Nanobody variants against an antitermination protein

The target is an antitermination protein from Enterobacterales, possibly a single domain of it. Its sequence is: MSRHVKDLLEAWGNWSMTRIGTEYKGMSTIAPIKFDDDRLWLSDEEGEIVDKAVAGLKKYDIDGYNIICLHYQHHISCRMIAKNWRKRPDYITAYMGRAESYIAGTVHTLLKATN

The starting nanobody is: QVQLVETGGGLVQPGGSLRLSCTASGFTISNAYTRWVRQAPGKGLEWLSGIEPGGDDTTYADSVKGRFTISRDNAKNTLYLQMNSLQPDDTAVYFCAALKFDLGPRGHWVPGRQYWGQGTQVTVSS

A model of the two together, with the target as the first chain:
């Protein structure tokens, strides 16, 4: 619980892309990764918790889910999302903030349930 | 049938340069969000750079900004990665990827199919 949700979702984006990659023949199974910047890394246990929270968002708020995936998994800027959705950038930024809050609350709940 | 094929990998000395190519078939490359990703030995996937559909807006990871340049040749349906000032920790398999968008229920685009190439090896060693 000491990590900001934006940092957590950035790490989840990296983690989830890595797991997608292991489904392709040319990619190796991921060994544990040790970088000096551990803030961008999740264990499989942490990644699964965040991924469950993101999946929960999909059922609750599909637009929030899609914004989270476009931005954190696919590295698409909020400005570009706004352009394609024909919305102001502030609309997308505000919407993403609410989606992030849902995920933060859901991760907190899931972490307490694993005691 | 969508296919992405990377070429241009190889062995290079530290400080050297390589240009990777990714030729697409089965779709028009400028209609997708296309990008480069790499996997170093024993490491996860690292997103490096992307170029937006229809335009020339590019983005870079901090680890490669200033050294790598993404570009696209629409006539050849090919994505490029120019890599300069290569160092041993740039050693990896390099993949190109394309994200096509679908239309959501309200007429806005949402993530669709993602396609990956098979990768090309880059080894930086003295």
């Amino acid at each position: 619980m000491s990590r900001h949700v934006k940092d957590l979702l950035e790490a989840w984006g990296n983690w989830s892309m890595t797991r997608i990659g292991t489904e392709y023949k040319g990619m190796s199974t991921i060994a544990p990764i040790k970088f000096d910047d551990d803030r961008l890394w999740l264990s499989d246990e942490e990644g699964e918790i965040v991924d469950k929270a993101v999946a929960g968002l999909k059922k609750y708020d599909i637009d929030g889910y899609n914004i989270i995936c476009l931005h954190y998994q696919h590295h698409i800027s909020c400005r570009m999302i706004a352009k394609n959705w024909r919305k102001r950038p502030d609309y997308i930024t505000a919407y993403m903030g609410r989606a992030e809050s849902y995920i933060a609350g859901t991760v907190h709940t899931l972490l307490k349930a694993t005691n | 049938q969508v296919q992405l094929v990377e070429t241009g990998g190889g062995l290079v000395q530290p400080g050297g340069s390589l240009r990777l190519s990714c030729t697409a078939s089965g779709f028009t490359i400028s209609n997708a969000y296309t990008r480069w990703v790499r996997q170093a030995p024993g490491k996860g996937l690292e997103w490096l750079s992307g170029i937006e559909p229809g335009g020339d807006d590019t983005t870079y990871a901090d680890s490669v900004k200033g050294r790598f340049t993404i570009s696209r040749d629409n006539a050849k349906n090919t994505l490029y990665l120019q890599m300069n000032s290569l160092q041993p920790d740039d050693t990896a398999v390099y993949f190109c990827a394309a994200l096509k968008f679908d239309l959501g229920p309200r007429g806005h685009w949402v993530p669709g199919r993602q396609y990956w190439g098979q990768g090309t090896q880059v080894t930086v060693s003295s």

Residues are numbered sequentially along each chain, not by an antibody scheme. The site on the target combines helical residues, including Met17, Asp63, Asn66, Leu70, His74, Met80, Asn84 and Trp85, with loop residues such as Tyr24, Met27, His75 and Ile76. All structures and binding effects described here are computed predictions, not laboratory measurements. Each variant is made from, and compared with, the best design so far, called the parent.

The Lys100Gly+His108Gly+Gln114Asp form is predicted to perform worse against the target than the parent. In the parent's CDR3, His108 rests against target Trp85 and Gln114 hydrogen-bonds to target His74, while Lys100 has no stable partner. The variant cannot be placed reliably on the target, so its contacts are unknown and no single mutation can be blamed.

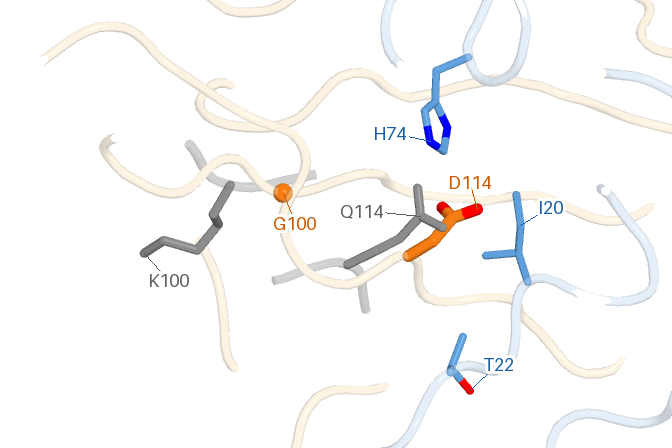
Gln114Asp and Lys100Gly near target Ile20, Thr22 and His74, with old side chains in gray, new ones in orange and target residues in blue. Only one of the repeated predictions is pictured each time, with dashes for its possible hydrogen bonds; some don't hold up in repeat predictions, and the text doesn't count them.

Against the parent, the Trp109Pro variant wins on predicted affinity. The CDR3 tryptophan lies against target Met80 and Asn84, whereas proline lies against Asn84 and Trp85 and keeps the backbone hydrogen bond to Trp85. Proline restricts the backbone and may steady the loop enough to outweigh the lost Met80 contact and a lost hydrogen bond from binder Leu45 to target Thr18. This variant becomes the parent.

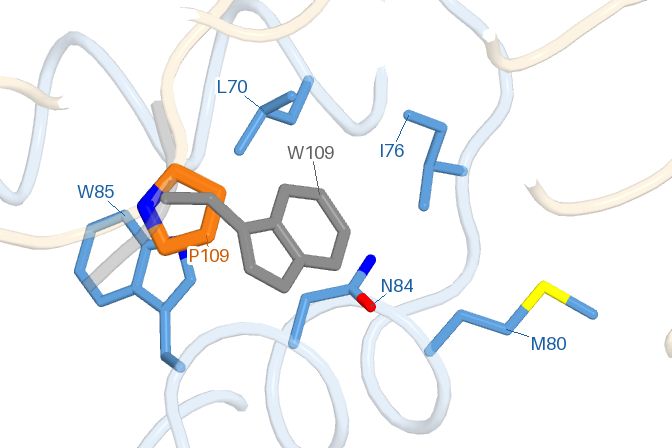
Trp109Pro beside target Leu70, Ile76, Met80, Asn84 and Trp85.

With Pro111Leu, the nanobody is expected to be a looser binder than the parent. Either side chain at this CDR3 position touches target Leu70 and His74. However, binder Arg35 loses its hydrogen bond to His74, and binder Tyr33 switches from the backbone of target His75 to Asn84. The larger leucine may disturb the fit around His74, and a new salt bridge from binder Lys43 to target Asp36 does not compensate.

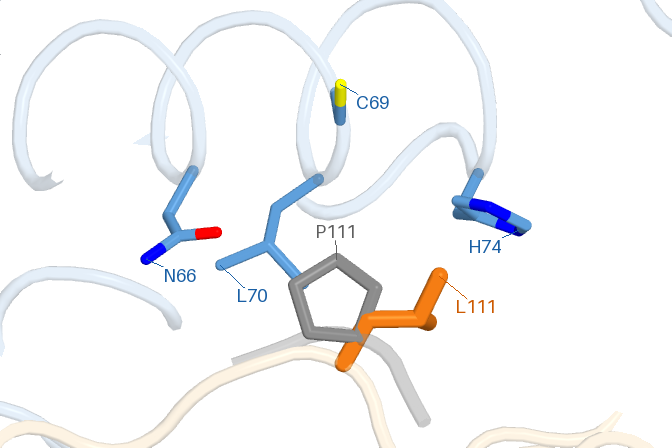
Pro111Leu beside target Asn66, Cys69, Leu70 and His74.

In modelled binding, the Phe101Gly+Pro111Gln+Gln114Ser variant underperforms the parent by a wide margin. Binder Phe101 and Pro111 together cover target Leu70, His74 and Ile76, but neither replacement holds a contact. Ser114 only grazes target Tyr24 and His74, without glutamine's hydrogen bond. The nanobody shifts, and its Pro109 loses the contact with target Asn84 and the bond to Trp85. Uncovering a largely nonpolar patch is a likely cause.

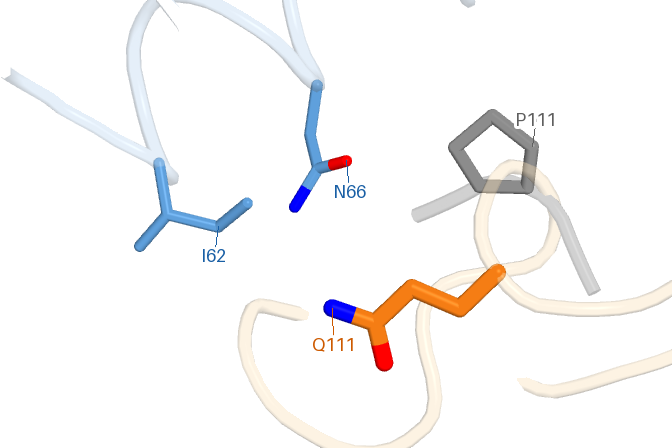
Pro111Gln near target Ile62 and Asn66, with the old binder superimposed on the new pose.

The Arg35Tyr+Arg106Asn+Val110Asn form is predicted to perform far worse than the parent. Tyr35 in CDR1 merely brushes target Met17 and His74, and binder Pro111 and Gln114 also let go of His74. Asn106 reduces a salt bridge with target Asp63 to a hydrogen bond, while Asn110 adds a hydrogen bond to target Asn66. That addition seems a poor exchange for the charge pairing and the hold on His74.

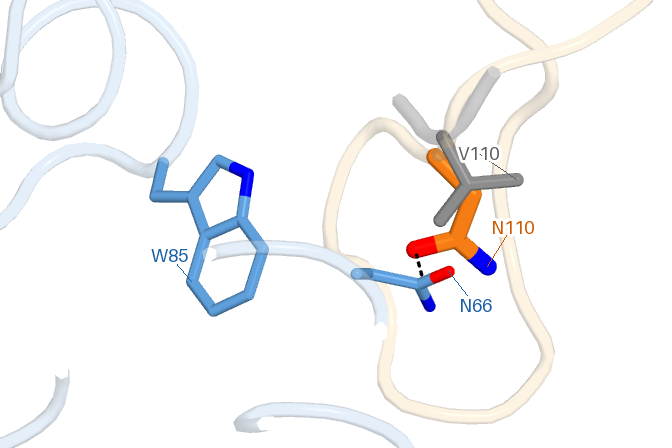
Val110Asn with target Asn66 and Trp85.

Against the parent, the Leu99Tyr variant loses heavily on computed affinity. Leu99 in CDR3 sits against target His74, and tyrosine reaches Leu70 as well. Yet the nanobody moves, its Arg35 and Pro111 lose their contacts with His74, and its Tyr33 trades the bond to target His75 for contacts with Met80 and Asn84. The aromatic ring is probably too bulky here, gaining contact at its neighbours' expense.

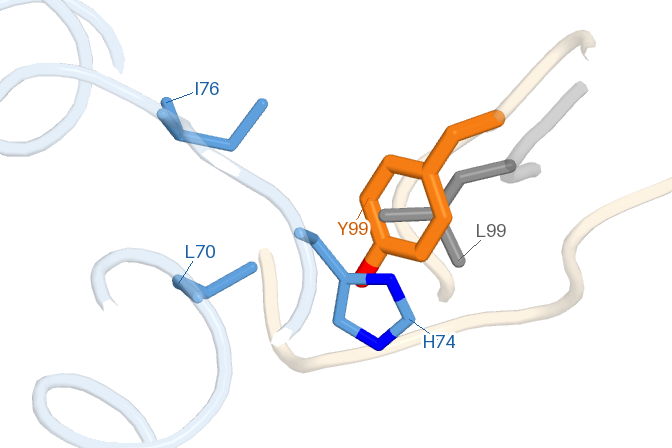
Leu99Tyr beside target Leu70, His74 and Ile76.

Gly55Ser+His108Gly+Pro109Trp gives a binder predicted to be looser than the parent. The returning tryptophan meets target Met80 and Asn84, with backbone hydrogen bonds to Asn84 and Trp85. Ser55, like the glycine before it, has no lasting contact. Gly108 lacks the ring that leans on target Trp85, and the binding position changes. Losing that ring may be the cost, although the mutations are not separated.

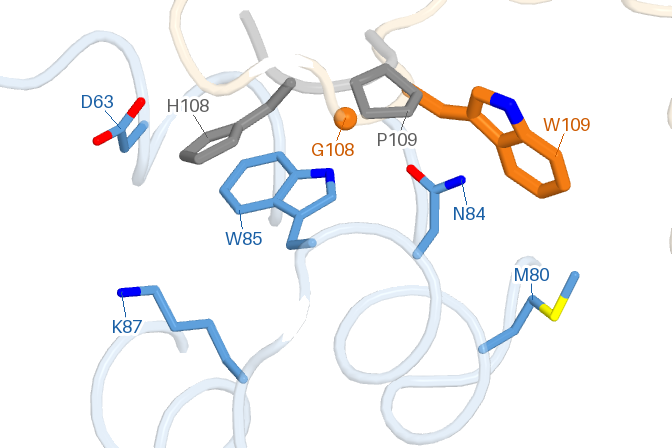
Pro109Trp and His108Gly near target Asp63, Met80, Asn84, Trp85 and Lys87.

The Phe101Ala variant's predicted binding falls short of the parent's. Phenylalanine spans target Leu70 and Ile76, and alanine holds neither. Binder Tyr33 also moves its hydrogen bond from target His75 to Asn84. This single mutation suggests that position 101 needs enough nonpolar bulk to reach the surface.

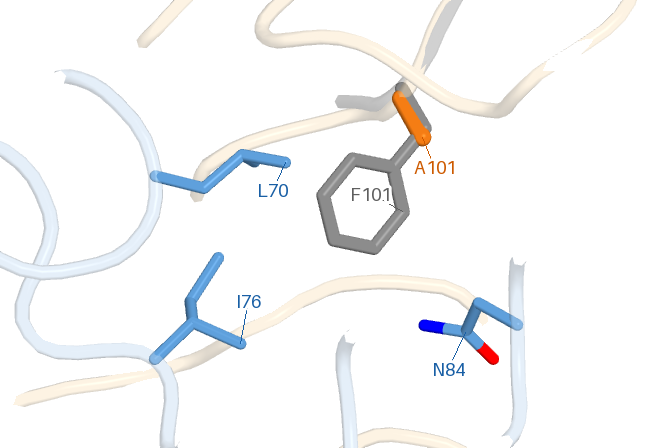
Phe101Ala with target Leu70, Ile76 and Asn84.

Against the target, the Arg35Leu+Thr59Leu+Gln114Ser form is expected to perform far worse than the parent. Binder Arg35 and Gln114 both hydrogen-bond to target His74 in the parent, while Thr59 only skims target His75. No dependable complex emerges for the variant. Leucine's side chain cannot hydrogen-bond and serine's is short, so a weaker hold on His74 is plausible but unconfirmed.

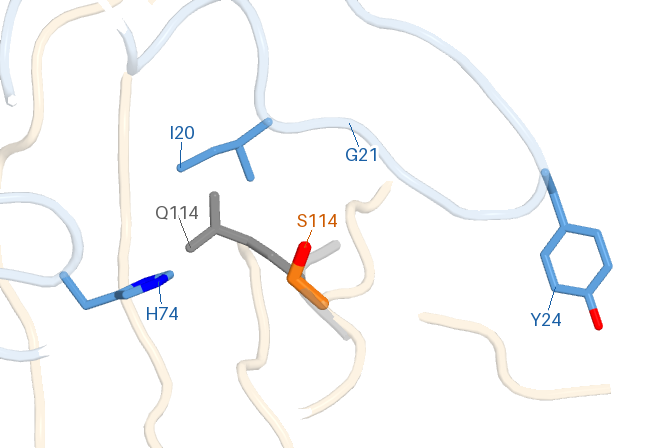
Gln114Ser near target Ile20, Gly21, Tyr24 and His74.

The Glu52Leu+Thr58Asp variant beats the parent on predicted affinity. In CDR2, Leu52 keeps glutamate's contact with target Met80 and adds Asn84. Thr58 has no regular partner, but Asp58 forms a salt bridge with target Arg79, hydrogen-bonds to Ser77 and touches Met80. Binder Trp47 gains a hydrogen bond to target His75, binder Asp56 reaches target Lys83, and the bond from binder Arg35 moves to the backbone of target His74. A nonpolar group beside methionine and an acid beside arginine both make chemical sense, and either could drive the gain. Both mutations are carried forward.

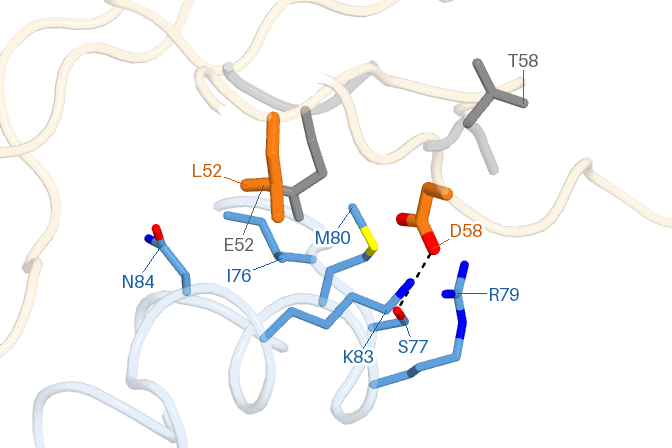
Glu52Leu and Thr58Asp with target Ser77, Arg79, Met80, Lys83 and Asn84.

With His108Gly+Gln114Asp, the nanobody is modelled as a looser binder than the new parent. Gly108 retains little of histidine's contact with target Trp85. Gln114, which in this parent rests on target Tyr24, gives way to an aspartate that scarcely reaches target His74. The nanobody shifts, and its Trp47 loses the bond to target His75. Both replacements may simply be too short.

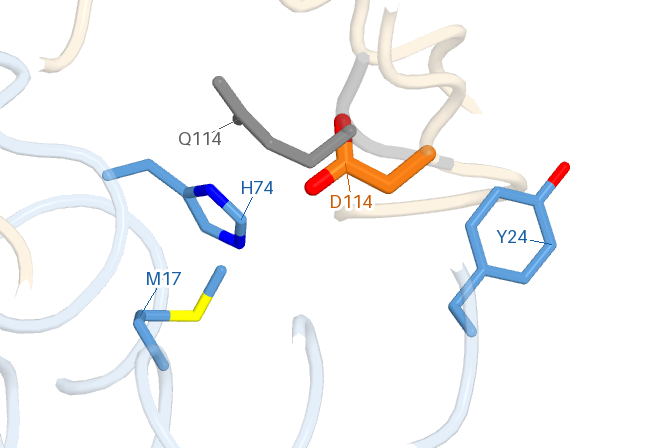
Gln114Asp near target Met17, Tyr24 and His74.

The Tyr115Val variant's computed binding roughly parallels the parent's. Neither residue at this CDR3 position makes a persistent contact with the target, which probably explains the tolerance. The parent keeps Tyr115.

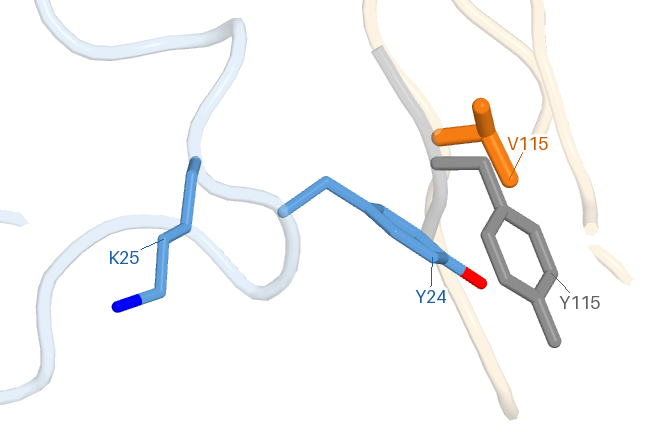
Tyr115Val with target Tyr24 and Lys25.

The His108Met+Pro109Val+Pro111Ile form is predicted to perform much worse than the parent. Met108 still touches target Trp85, Val109 keeps target Asn84 and the backbone bond to Trp85, and Ile111 adds target Cys69 to Leu70 and His74. These contacts do not explain so large a drop. Replacing both prolines may reshape CDR3, since the nanobody moves and its Leu52 and Phe101 leave target Asn84.

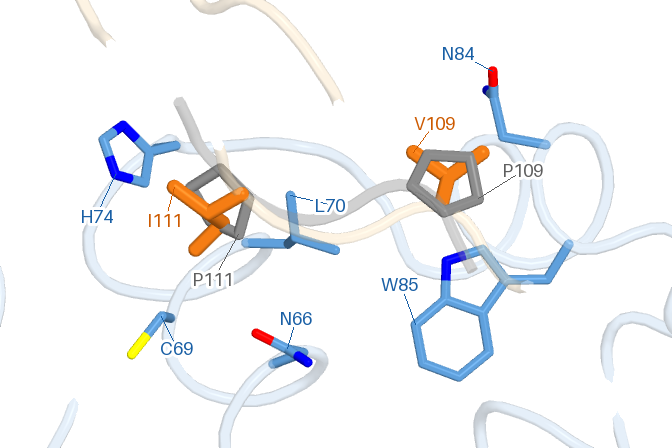
Pro111Ile and Pro109Val among target Asn66, Cys69, Leu70, His74, Asn84 and Trp85.

Against the parent, the Arg35Phe+Leu99His variant loses by a large margin on expected affinity. Phe35 gives up arginine's hydrogen bond to the backbone of target His74 and finds no other partner. His99 stays against His74 and adds a hydrogen bond to it, but the nanobody is displaced and its Trp47, Leu52 and Asp56 lose contacts. The new bond apparently cannot replace what the arginine and leucine provide.

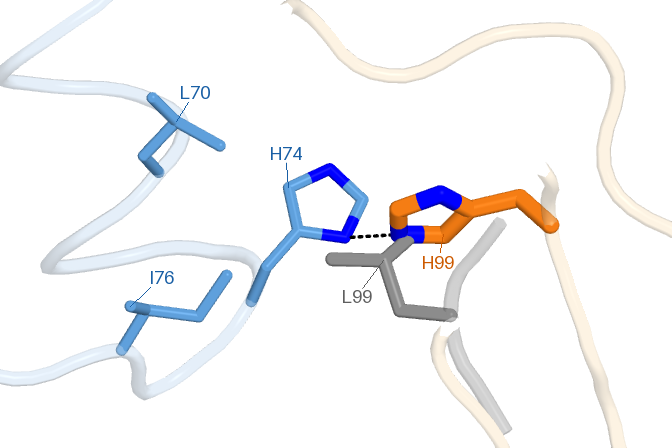
Leu99His beside target Leu70, His74 and Ile76.

Phe101Leu+Arg113Pro yields a binder predicted to be looser than the parent. Phe101 lies against target Ile76 and Asn84, whereas Leu101 only grazes Leu70 and Asn84. Binder position 113 has no stable contact before or after. As the nanobody shifts, its Leu52, Asp56 and Asp58 lose target Asn84, Lys83 and Ser77, respectively. Either the smaller side chain or the new backbone constraint could be responsible.

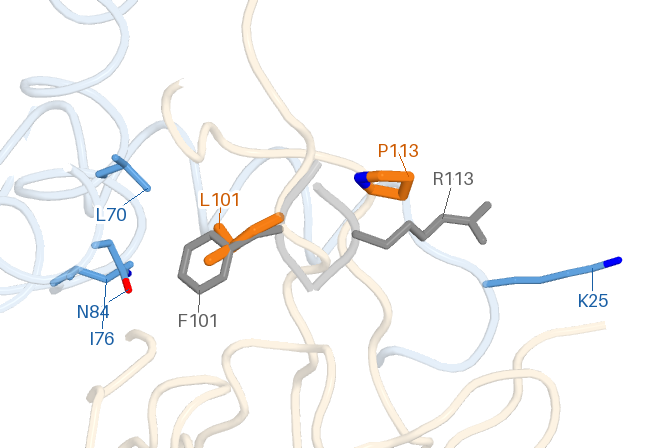
Phe101Leu and Arg113Pro with target Lys25, Leu70, Ile76 and Asn84.

In modelled binding, the Gly55Thr+Phe101Leu+Pro109Trp variant outperforms the parent. Leu101 keeps target Ile76 but leaves Asn84. Trp109 gives up proline's contacts with target Trp85, covers Leu70, Met80 and Asn84, and bonds to Asn84 through its backbone. Position 55 remains without a steady partner. The nanobody settles differently, with its Tyr33 engaging target His74 and its Arg35 returning to that side chain, though its Trp47 loses the bond to target His75. Leu101 and Trp109 each appear in an earlier losing variant, so their value may depend on context, perhaps with leucine making room for tryptophan. All three mutations pass into the parent.

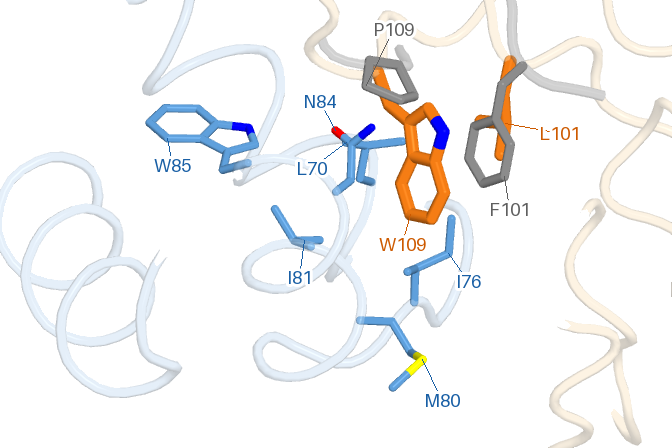
Pro109Trp and Phe101Leu among target Leu70, Ile76, Met80, Ile81, Asn84 and Trp85.

The Tyr33Arg+Leu101Gln+Trp109Asn form is expected to perform far worse than the parent. The original residues together cover target Leu70, His74, Ile76, Met80 and Asn84, and the variant has no trustworthy placement. Charged or polar replacements probably suit this largely nonpolar surface poorly.

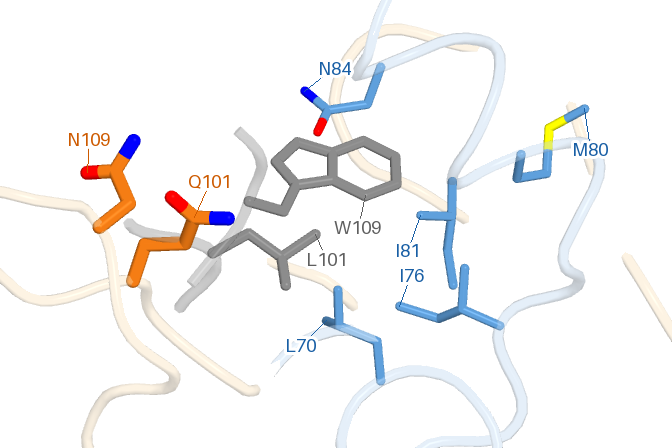
Trp109Asn and Leu101Gln near target Leu70, Ile76, Met80, Ile81 and Asn84, with the variant superimposed on the parent's pose.

Against the parent, the Arg35Tyr+Trp109Ser variant loses heavily on predicted affinity. Tyr35 again makes only glancing contact in place of the hydrogen bond to target His74. Ser109 hydrogen-bonds to target Asn84 and, through its backbone, Trp85, but leaves Leu70 and Met80, and binder Leu101 comes away from target Ile76. Both the missing arginine and the reduced nonpolar cover may contribute.

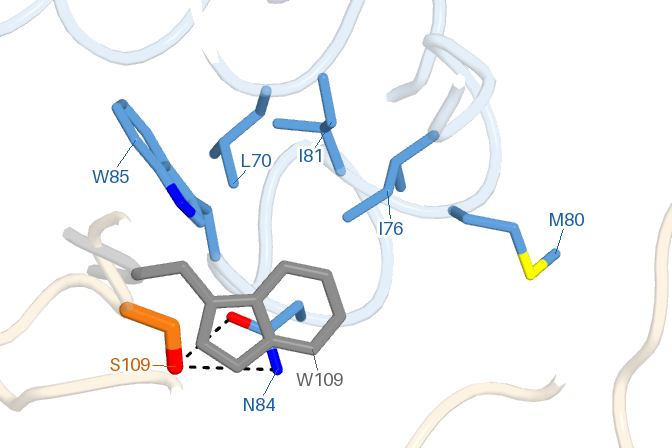
Trp109Ser among target Leu70, Ile76, Met80, Ile81, Asn84 and Trp85.

The best design overall is the starting nanobody with Glu52Leu+Gly55Thr+Thr58Asp+Phe101Leu, position 109 having returned to tryptophan. It is predicted to bind far better than the start, and its interface is modelled with confidence. Its sequence is: QVQLVETGGGLVQPGGSLRLSCTASGFTISNAYTRWVRQAPGKGLEWLSGILPGTDDDTYADSVKGRFTISRDNAKNTLYLQMNSLQPDDTAVYFCAALKLDLGPRGHWVPGRQYWGQGTQVTVSS

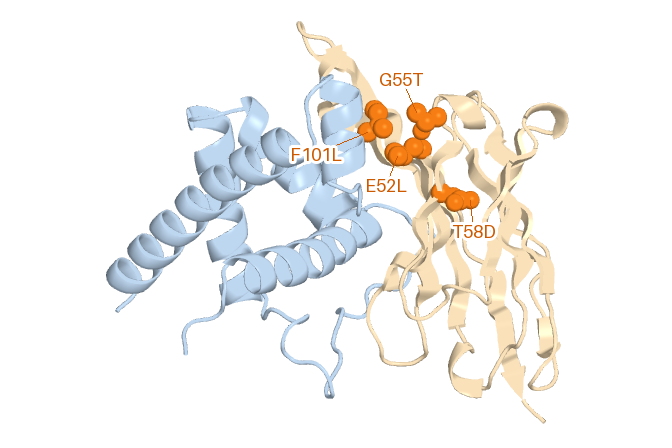
The whole final complex, with the target in pale blue, the binder in pale orange and side chains that differ from the start as orange spheres.

The predictions favor a binder that surrounds target His74 closely, with Arg35 supplying a hydrogen bond, Tyr33 an aromatic ring and a bond to the target backbone, and Leu99 and Pro111 compact nonpolar contact. They also favor hydrophobic cover for target Leu70, Ile76 and Met80, here from binder Leu52, Leu101 and Trp109. Binder Asp58 arrives with an improvement, but its salt bridge is absent from the final interface, so its role is uncertain, as is that of Thr55. Around this center, binder Arg106 pairs with target Asp63, binder His108 rests on target Trp85, and framework Leu45, Phe95 and Trp116 cover target Met17, Tyr24 and Met27.

On the binder, the predictions disfavor tyrosine at 99, leucine at 111 and a very small residue at 101. Every variant replacing Arg35, His108 or Gln114 also fares worse, although always alongside other mutations. An added contact tends not to pay when neighbouring residues lose their hold on target His74.